# Nonpolar Patches and Acidic Loops: Editing a Three-Helix Binder

The chemical problem here was a mixed surface. The target site offered greasy side chains from helices and loops, and beside them lay acidic loop residues and stretches of exposed backbone. A binder had to bury nonpolar groups against the first without leaving the charges and polar backbone of the second unanswered.

The target was a MIP18 family-like domain-containing protein from bacteria, and the binder was a helical minibinder of 89 residues. Structures and outcomes alike, whether gains, losses or ties, were computed, not measured.

Target sequence: MAIPQNQVFEKLKQCIDPELGINIVDLGLVYSINIENSHVHILMTLTTPGCPLDSYFVKDITAKLKTIKEVKDVSVEMTFEPPWAPSKMSDESKDLLGFIN
Starting binder sequence: DDYVDRMEAQMDRAERIVRRLDPEDAAFFLRRLRHLRRLYRAALRARSADPRAYRIIEARLTRAALVFNVRLRRVLKRARRRAGRHHHQ

In silico complex, binder last:
């Protein structure tokens, strides 16, 4: 049975940056979702290269995506090309910008 | 340099806001603002001299500023609610 892409997306919205309280989708950290059969590959970035949250996000994403019945394997790839910028945040999350930009 | 001037002015404005907070909150944000100013000065030094270091420092500055903004917004929202309750009495 095919993995529902919208369920993957909704699980990713449950993955929260613990310092910001903003999910990784609204932060603009998720660059692509690739689904092949029972495998989900996530290409994502961090707000800062070398951020200690990389292993945290890999574990959190993997655990949440594996709750989807059809998902057997999850891979998470970190990239910094292009580097993240605040412009990648959703419009609703941009209300949190201010003071120091 | 427009970028340099805007960033420093923004930090000076944020400091004025922070100094009006309750003492415990003010102390917390002033420490974070000192960290932001250090990163900013390091970015200035690296901008022309070390593009690789500049990119890393700029990313750290951007995230630190975002964390500062989010937390300060929450504190100011709380303070506004307390002031609003005063007006309703």
């Amino acid at each position: 049975m095919a993995i529902p892409q919208n369920q993957v997306f909704e699980k990713l919205k449950q993955c929260i940056d613990p310092e910001l309280g903003i999910n990784i989708v609204d932060l603009g950290l998720v660059y692509s979702i690739n689904i092949e059969n029972s495998h989900v590959h996530i290409l994502m970035t961090l707000t800062t290269p070398g951020c200690p949250l990389d292993s945290y996000f890999v574990k959190d994403i993997t655990a949440k995506l594996k709750t989807i019945k059809e998902v057997k394997d999850v891979s998470v790839e970190m990239t910094f090309e292009p580097p993240w910028a605040p412009s990648k945040m959703s419009d609703e999350s941009k209300d949190l910008l201010g003071f120091i930009n | 340099d427009d970028y340099v001037d805007r960033m420093e002015a923004q930090m000076d404005r944020a400091e004025r806001i922070v100094r009006r907070l309750d003492p415990e909150d003010a102390a917390f944000f002033l420490r974070r603002l000192r960290h932001l100013r250090r990163l900013y000065r390091a970015a200035l030094r690296a901008r022309s001299a070390d593009p690789r270091a500049y990119r890393i420092i700029e990313a750290r500055l951007t995230r630190a500023a975002l964390v500062f903004n989010v937390r300060l917004r929450r504190v100011l929202k709380r303070a506004r609610r307390r002031a609003g309750r005063h007006h309703h009495q």

In the starting model, binder helices 1 and 3 made the interface. Helix 1 placed M7, M11 and A14 on target I100, and I17 on F99. On helix 3, binder R63 formed salt bridges with target D17 and E19, L66 sat against L20, W84 and M89, and R73 hydrogen-bonded to the backbone of D95.

Each mutant was built on the template, meaning the best design so far. Its edits were carried forward only if it was predicted to beat that template.

## 1. A14V/F68L

On this prediction, A14V/F68L would make binding no different, so the template stayed as it was. A14, on helix 1, had touched target I100; V14 touched both F99 and I100. F68, on helix 3, had also rested on I100, and L68 only grazed it. Perhaps the added bulk at one position offset the lost aromatic ring at the other, since all these groups are nonpolar.

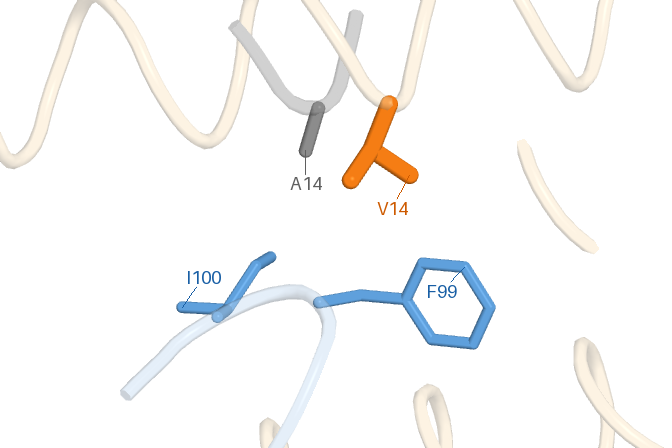
Close-up of A14V with target residues F99 and I100; the old side chain is gray, the new one orange and the target's residues blue. Each close-up shows one of several predicted models, with close polar atoms joined by dashes; only those that persist from model to model count as bonds in the text.

## 2. M7Q/R63Q

It was through M7Q/R63Q that the binder was modified, and its predicted affinity for the target fell by a large margin. The template was kept. M7 had lain on target I100 from helix 1, while R63 on helix 3 had bridged D17 and E19 and hydrogen-bonded to T47. The mutant could not be placed reliably, so its new contacts can't be read. Glutamine is neutral and cannot replace arginine's salt bridges, a likely part of the loss, though M7Q was never separated from it.

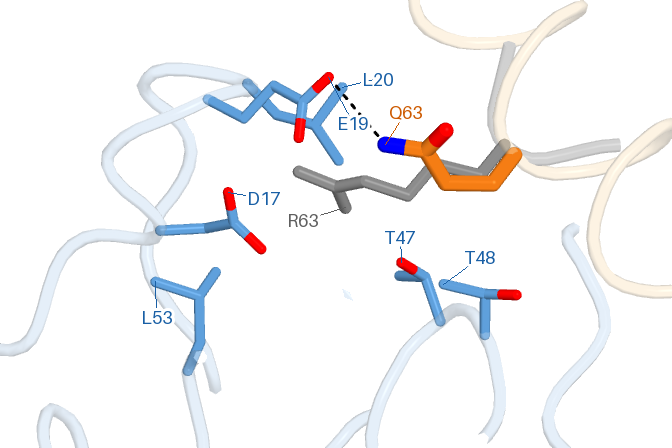
Close-up of R63Q with target residues D17, E19, L20, T47, T48 and L53.

## 3. R63I/R73K

Relative to the template, R63I/R73K seemed to disfavor complex formation with the target strongly, by prediction, and was not carried forward. Both positions are on helix 3. R63 had held the acidic pair D17 and E19; R73 had hydrogen-bonded to the backbone of D95 and touched L96. Again the model gave no trustworthy placement. Isoleucine has no charge to offer the two acids, which may account for some of the damage, but the share owed to R73K is unknown.

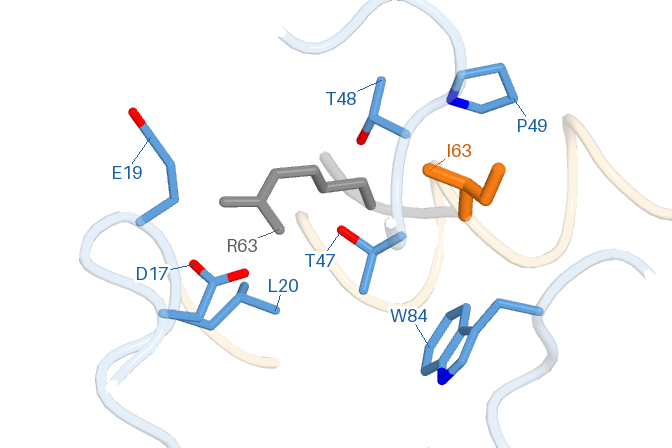
Close-up of R63I with target residues D17, E19, L20, T47, T48, P49 and W84.

## 4. T62A

Against the target, the T62A variant was predicted to perform better than the template, and it became the new one. T62, on helix 3, had touched target P86. The smaller A62 touched both P86 and W84. Nearby, Y3 on helix 1 gained a contact with P86. A plausible reason is that losing threonine's hydroxyl and some of its bulk suited a close approach to these two nonpolar residues.

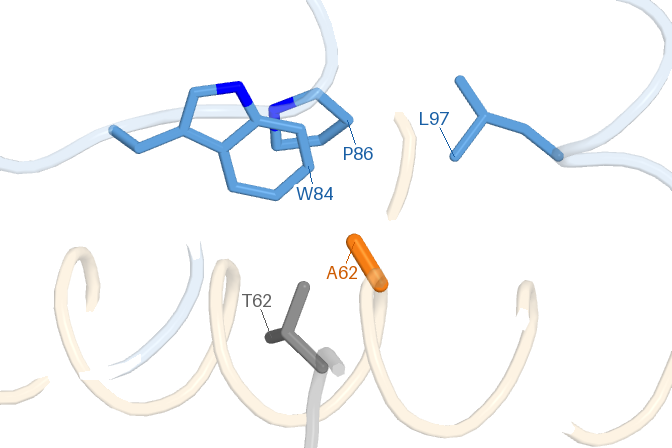
Close-up of T62A with target residues W84, P86 and L97.

## 5. Y3F/R55Q

Predicted binding was evaluated for Y3F/R55Q, which helped, and both edits were carried forward. Y3, on helix 1, had rested on target P86 and L97, and F3 kept both contacts. On helix 3, R55 had just brushed P83, whereas Q55 settled against it. Phenylalanine drops a polar hydroxyl beside nonpolar neighbors, which may have helped, but the pair was tested together and neither edit can claim the gain.

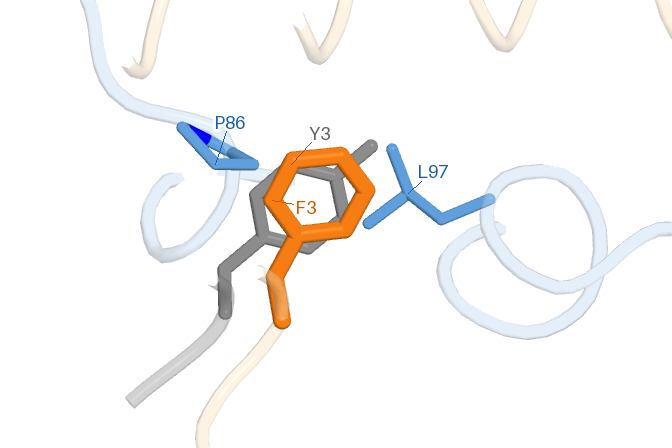
Close-up of Y3F with target residues P86 and L97.

## 6. L66V/R71E

On this prediction, L66V/R71E would make binding weaker, and the template was retained. L66, on helix 3, had touched target L20, M89, L96 and L97; V66 kept only L20 and L96. R71, on the same helix, had a salt bridge with E19, and E71 had no steady partner. Valine is smaller than leucine, and glutamate would repel an acid, so either edit could have contributed. This mutant alone could not divide the blame.

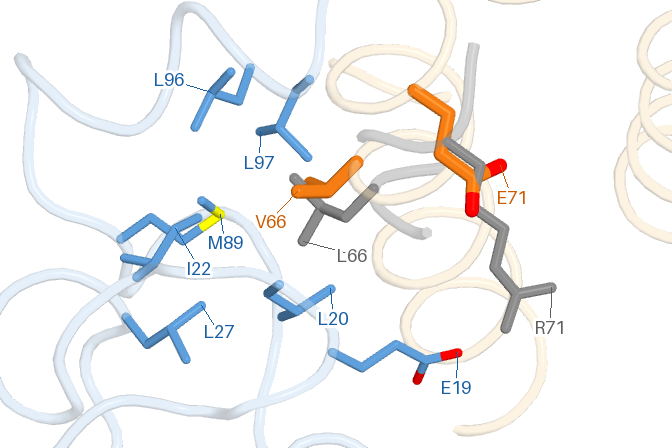
Close-up of L66V and R71E with target residues E19, L20, I22, L27, M89, L96 and L97.

## 7. R13V/R73Y

It was through R13V/R73Y that the binder was modified, and its predicted affinity for the target dropped far below the template's. The template stood. In it, R13 on helix 1 lay against target I100, and R73 on helix 3 hydrogen-bonded to the backbone of F99. V13 merely skimmed F99, and Y73 did little more with L96. Losing arginine's hydrogen bond is a reasonable suspect, with R13V as a possible accomplice.

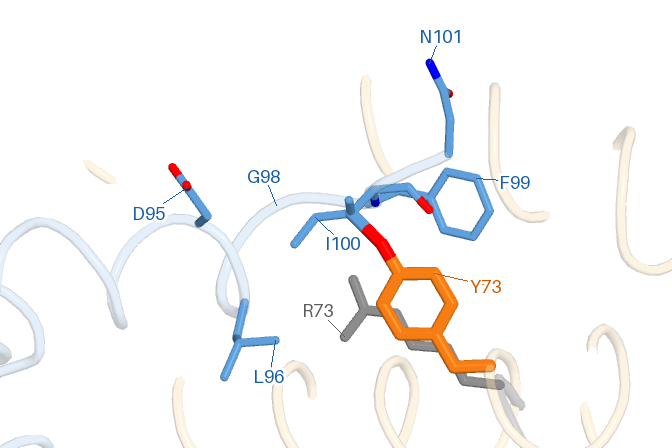
Close-up of R73Y with target residues D95, L96, G98, F99, I100 and N101.

## 8. Q55I/V67I

Relative to the template, Q55I/V67I seemed to leave complex formation with the target unaffected, by prediction, and was not carried forward. Both residues are on helix 3. Position 55 stayed on target P83 and position 67 stayed on E19, whichever side chain was present. With the same partners kept, a tie is unsurprising: the extra carbon of I67 brought no new contact.

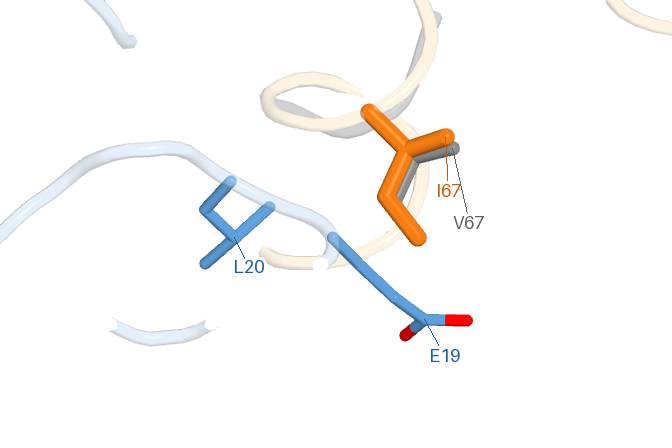
Close-up of V67I with target residues E19 and L20.

## 9. F3Y/L66Y

Against the target, the F3Y/L66Y variant was predicted to perform far worse than the template, which remained in place. F3 had touched target P86 and L97, and L66 had covered L20, M89, L96 and L97. The mutant had no dependable pose. Tyrosine had been workable at position 3 in an earlier template, so suspicion leans toward L66Y, where a large side chain with a polar hydroxyl replaced leucine among mostly nonpolar neighbors. The pair was not split to check.

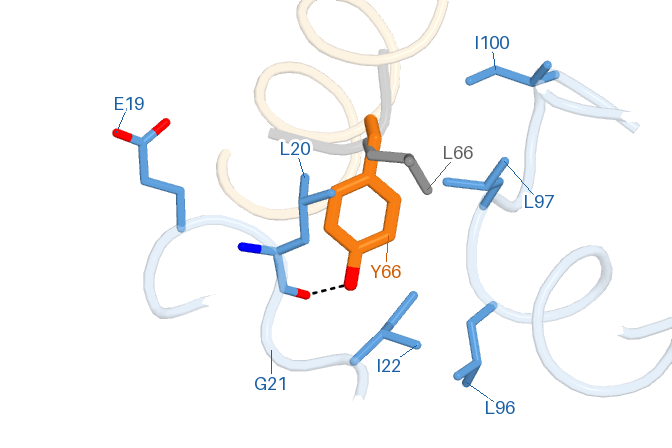
Close-up of L66Y with target residues E19, L20, G21, I22, L96, L97 and I100.

## 10. Q10E

Predicted binding was evaluated for Q10E, which neither helped nor hurt, so the template did not change. Q10, on helix 1, had rested on target G98. E10 instead touched F99 and hydrogen-bonded to its backbone. Glutamate is close to glutamine in size and can also hydrogen-bond, which may be why the swap was tolerated; the new hydrogen bond brought no visible gain.

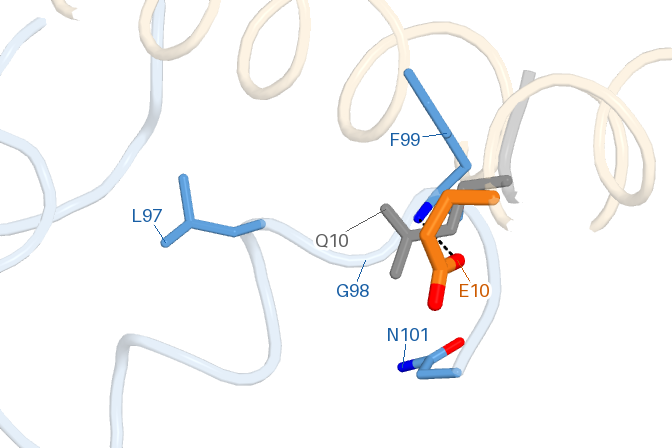
Close-up of Q10E with target residues L97, G98, F99 and N101.

## 11. Q10N/A62V

On this prediction, Q10N/A62V would make binding much weaker, and the template was kept. N10, a shorter side chain than Q10, made only light contact with target F99, I100 and N101. V62 on helix 3 still touched W84 and P86, as A62 had. Elsewhere F3 left P86 and L97, and R52 lost its salt bridge with E81. Valine's extra bulk at position 62 may have disturbed the fit, but Q10N was there too.

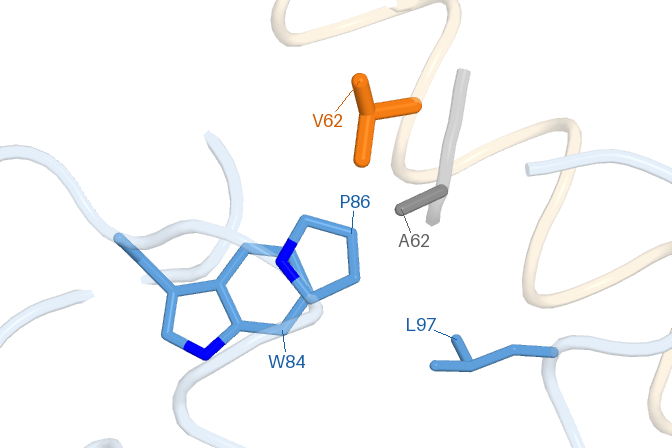
Close-up of A62V with target residues W84, P86 and L97.

## 12. E58L/R73F

It was through E58L/R73F that the binder was modified, and its predicted affinity for the target fell steeply. The template held. Both positions are on helix 3. L58 stayed on target P86, just as E58 had, so that contact does not explain the result. F73 lost the hydrogen bond that R73 had made to the backbone of F99 and found no steady replacement. Phenylalanine's side chain cannot hydrogen-bond in that way, a likely factor.

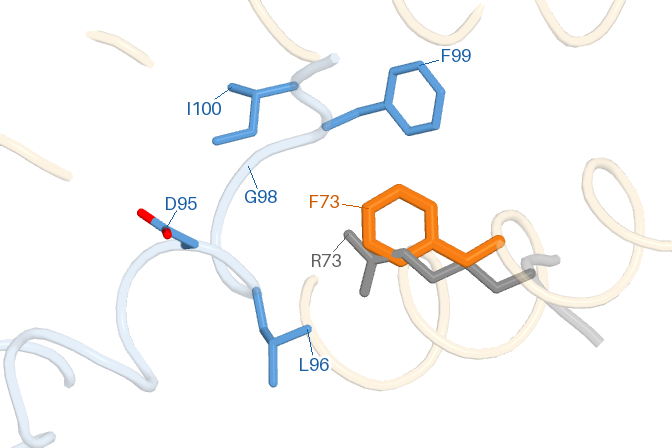
Close-up of R73F with target residues D95, L96, G98, F99 and I100.

## 13. L66V

Relative to the template, L66V seemed to disfavor complex formation with the target, by prediction, and was not carried forward. Here the edit stood alone. V66 kept target L20, L96 and L97 but lost M89, and N69, also on helix 3, lost its hydrogen bond to the backbone of L97. The smaller valine probably filled this nonpolar pocket less well. The edit was enough to weaken the prediction without R71E.

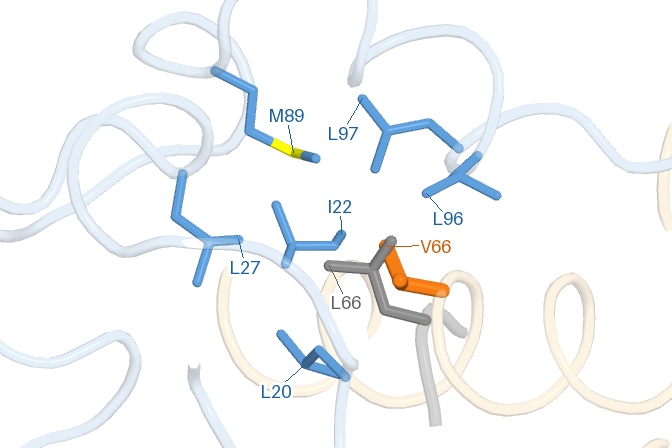
Close-up of L66V with target residues L20, I22, L27, M89, L96 and L97.

## 14. F3I/R73M

Against the target, the F3I/R73M variant was predicted to perform far worse than the template, which stayed. F3 had lain on target P86 and L97; I3 had no steady contact. M73 touched L96 but gave up R73's hydrogen bond to the backbone of F99. Isoleucine lacks the aromatic ring and methionine the charged, hydrogen-bonding end, so both losses are candidates.

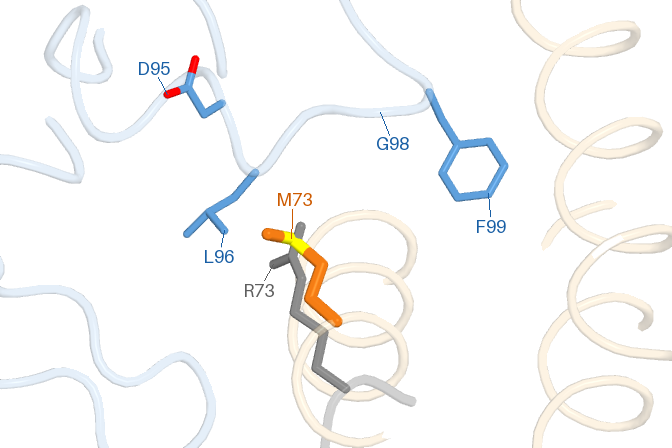
Close-up of R73M with target residues D95, L96, G98 and F99.

## 15. R13W/R73V

Predicted binding was evaluated for R13W/R73V, which hurt it, and the template was unchanged. W13 remained on target I100, as R13 had been. V73 made no steady contact, and the hydrogen bond from R73 to the backbone of F99 was gone. Valine is short and nonpolar, so it could not replace that bond. This points toward position 73, without clearing R13W.

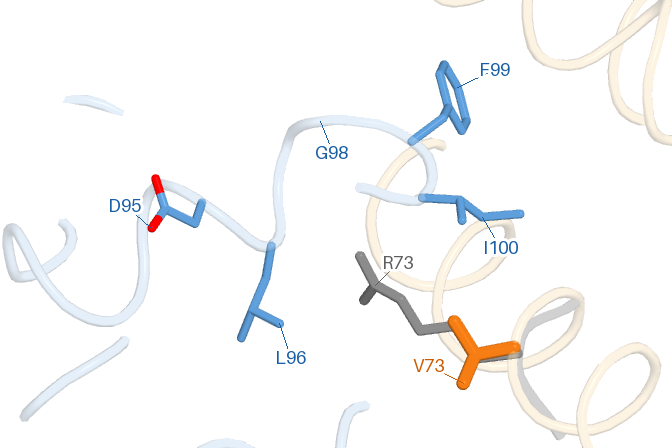
Close-up of R73V with target residues D95, L96, G98, F99 and I100.

## 16. F3W/A59F

On this prediction, F3W/A59F would make binding far weaker, so neither edit was kept. W3 left target P86 and L97 for N101. On helix 3, A59 had touched only W84, while F59 met L46, T47, T48, P49 and W84. Yet the whole pose shifted, and R52 lost its salt bridge with E81. Two larger aromatic side chains may have been too bulky for the original fit, so more contacts at one position did not mean a better prediction.

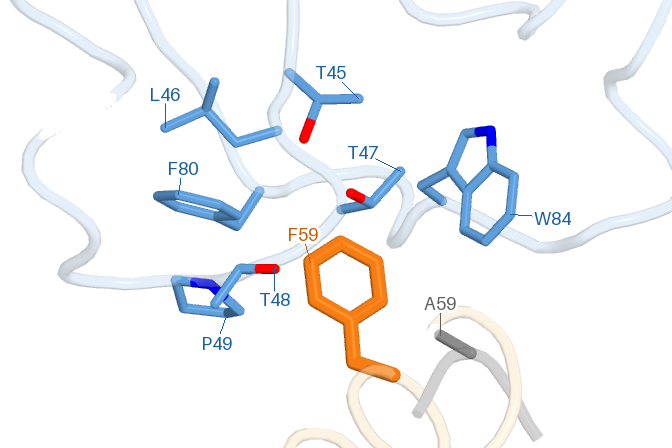
Close-up of A59F with target residues T45, L46, T47, T48, P49, F80 and W84.

## 17. E58N

It was through E58N that the binder was modified, and its predicted affinity for the target fell sharply. The template stayed. E58 had touched target P86 from helix 3; N58 had no steady contact. F3 also lost P86 and L97, while M7 and Q10 moved onto I100. Asparagine is shorter and uncharged, and either difference might matter. As a single edit, though, it shows that position 58 was sensitive.

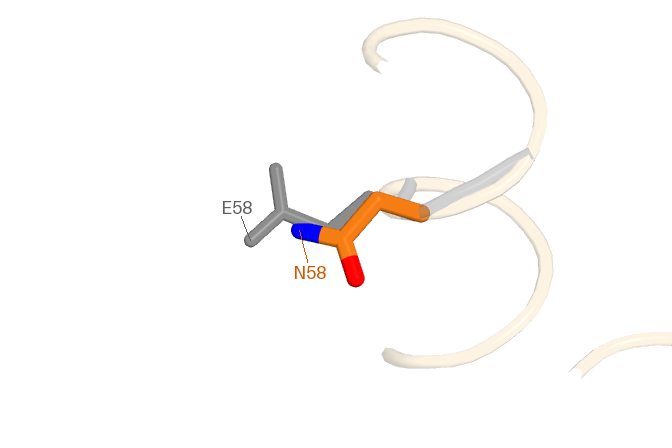
Close-up of E58N, with the old binder laid onto the new pose; no target residue is close enough to be drawn.

## 18. I56L/A62V

Relative to the template, I56L/A62V seemed to disfavor complex formation with the target strongly, by prediction, and was dropped. On helix 3, I56 had no steady target contact, while L56 reached P49. V62 again kept W84 and P86. The listed contacts therefore do not explain the size of the loss. Valine's added bulk is a possible cause, and A62V had now appeared in two poor mutants, each time with company.

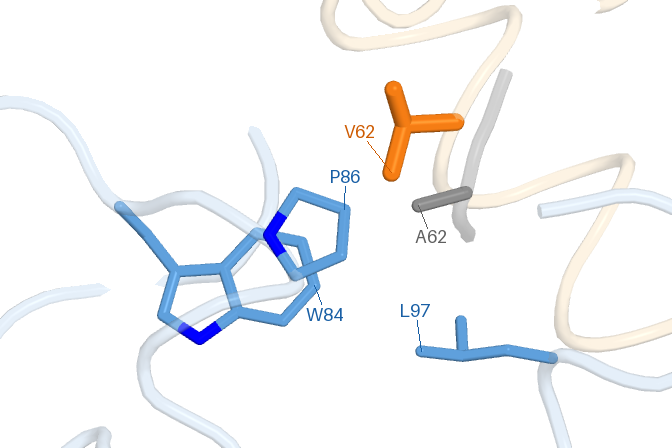
Close-up of A62V with target residues W84, P86 and L97.

## 19. A53R/V70R

Against the target, the A53R/V70R variant was predicted to perform better than the template, and both edits were carried forward. Both are on helix 3. Position 53 had no steady target contact before or after. V70 had touched L20; R70 kept that contact and added hydrogen bonds to the backbone of P18 and E19. Arginine's long, polar side chain plausibly suits this exposed loop, though the pair was not tested apart.

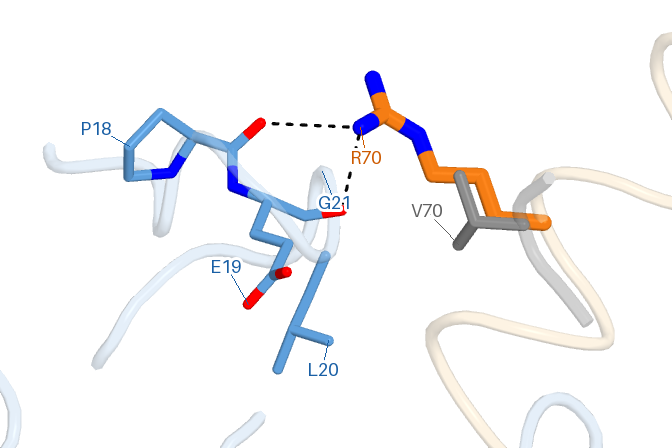
Close-up of V70R with target residues P18, E19, L20 and G21.

## The overall best

The last mutant was the overall best, predicted to bind far better than the starting design. It carried T62A, Y3F, R55Q, A53R and V70R.

Final binder sequence: DDFVDRMEAQMDRAERIVRRLDPEDAAFFLRRLRHLRRLYRAALRARSADPRRYQIIEARLARAALVFNRRLRRVLKRARRRAGRHHHQ

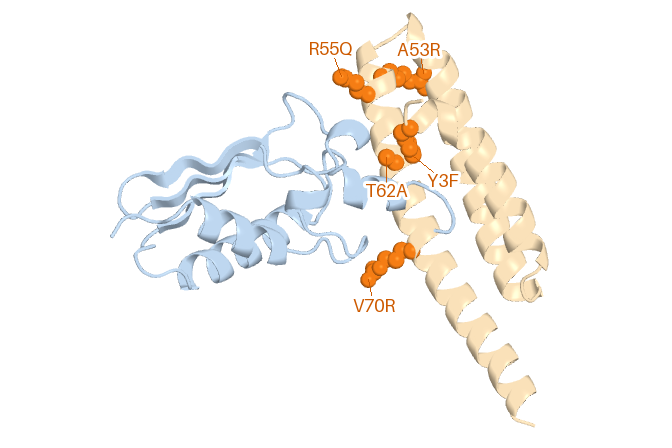
The whole final complex, with the target pale blue, the binder pale orange and the side chains that differ from the start shown as orange spheres.

## What this target wants from a binder

The predictions favor a nonpolar core on helix 3. Position 66 wants leucine: valine alone weakened the prediction, and tyrosine failed in a pair. Position 62, facing target W84 and P86, wants alanine. It beat threonine on its own, and both mutants with valine did badly, though never with valine alone.

On helix 1, position 3 favors phenylalanine against P86 and L97. Tyrosine served earlier, while isoleucine and tryptophan appeared only in failing pairs.

Around the core, the predictions favor arginine. R63 answers the acids D17 and E19, and both neutral replacements came with large losses. R73 was replaced five ways, always in a pair and always for the worse, so keeping it is prudent though not proven. R70 reaches the backbone of the P18 and E19 loop, in a pair that gained. Glutamate at 58 is worth keeping, since asparagine alone was costly.

Some positions look forgiving: 10 accepted glutamate, and 55 and 67 accepted isoleucine together. What to avoid is trimming L66, adding bulk at 62, or giving up the arginines that face acids and backbone. Nor should contacts simply be counted, because A59F came with more of them in a mutant that fared far worse.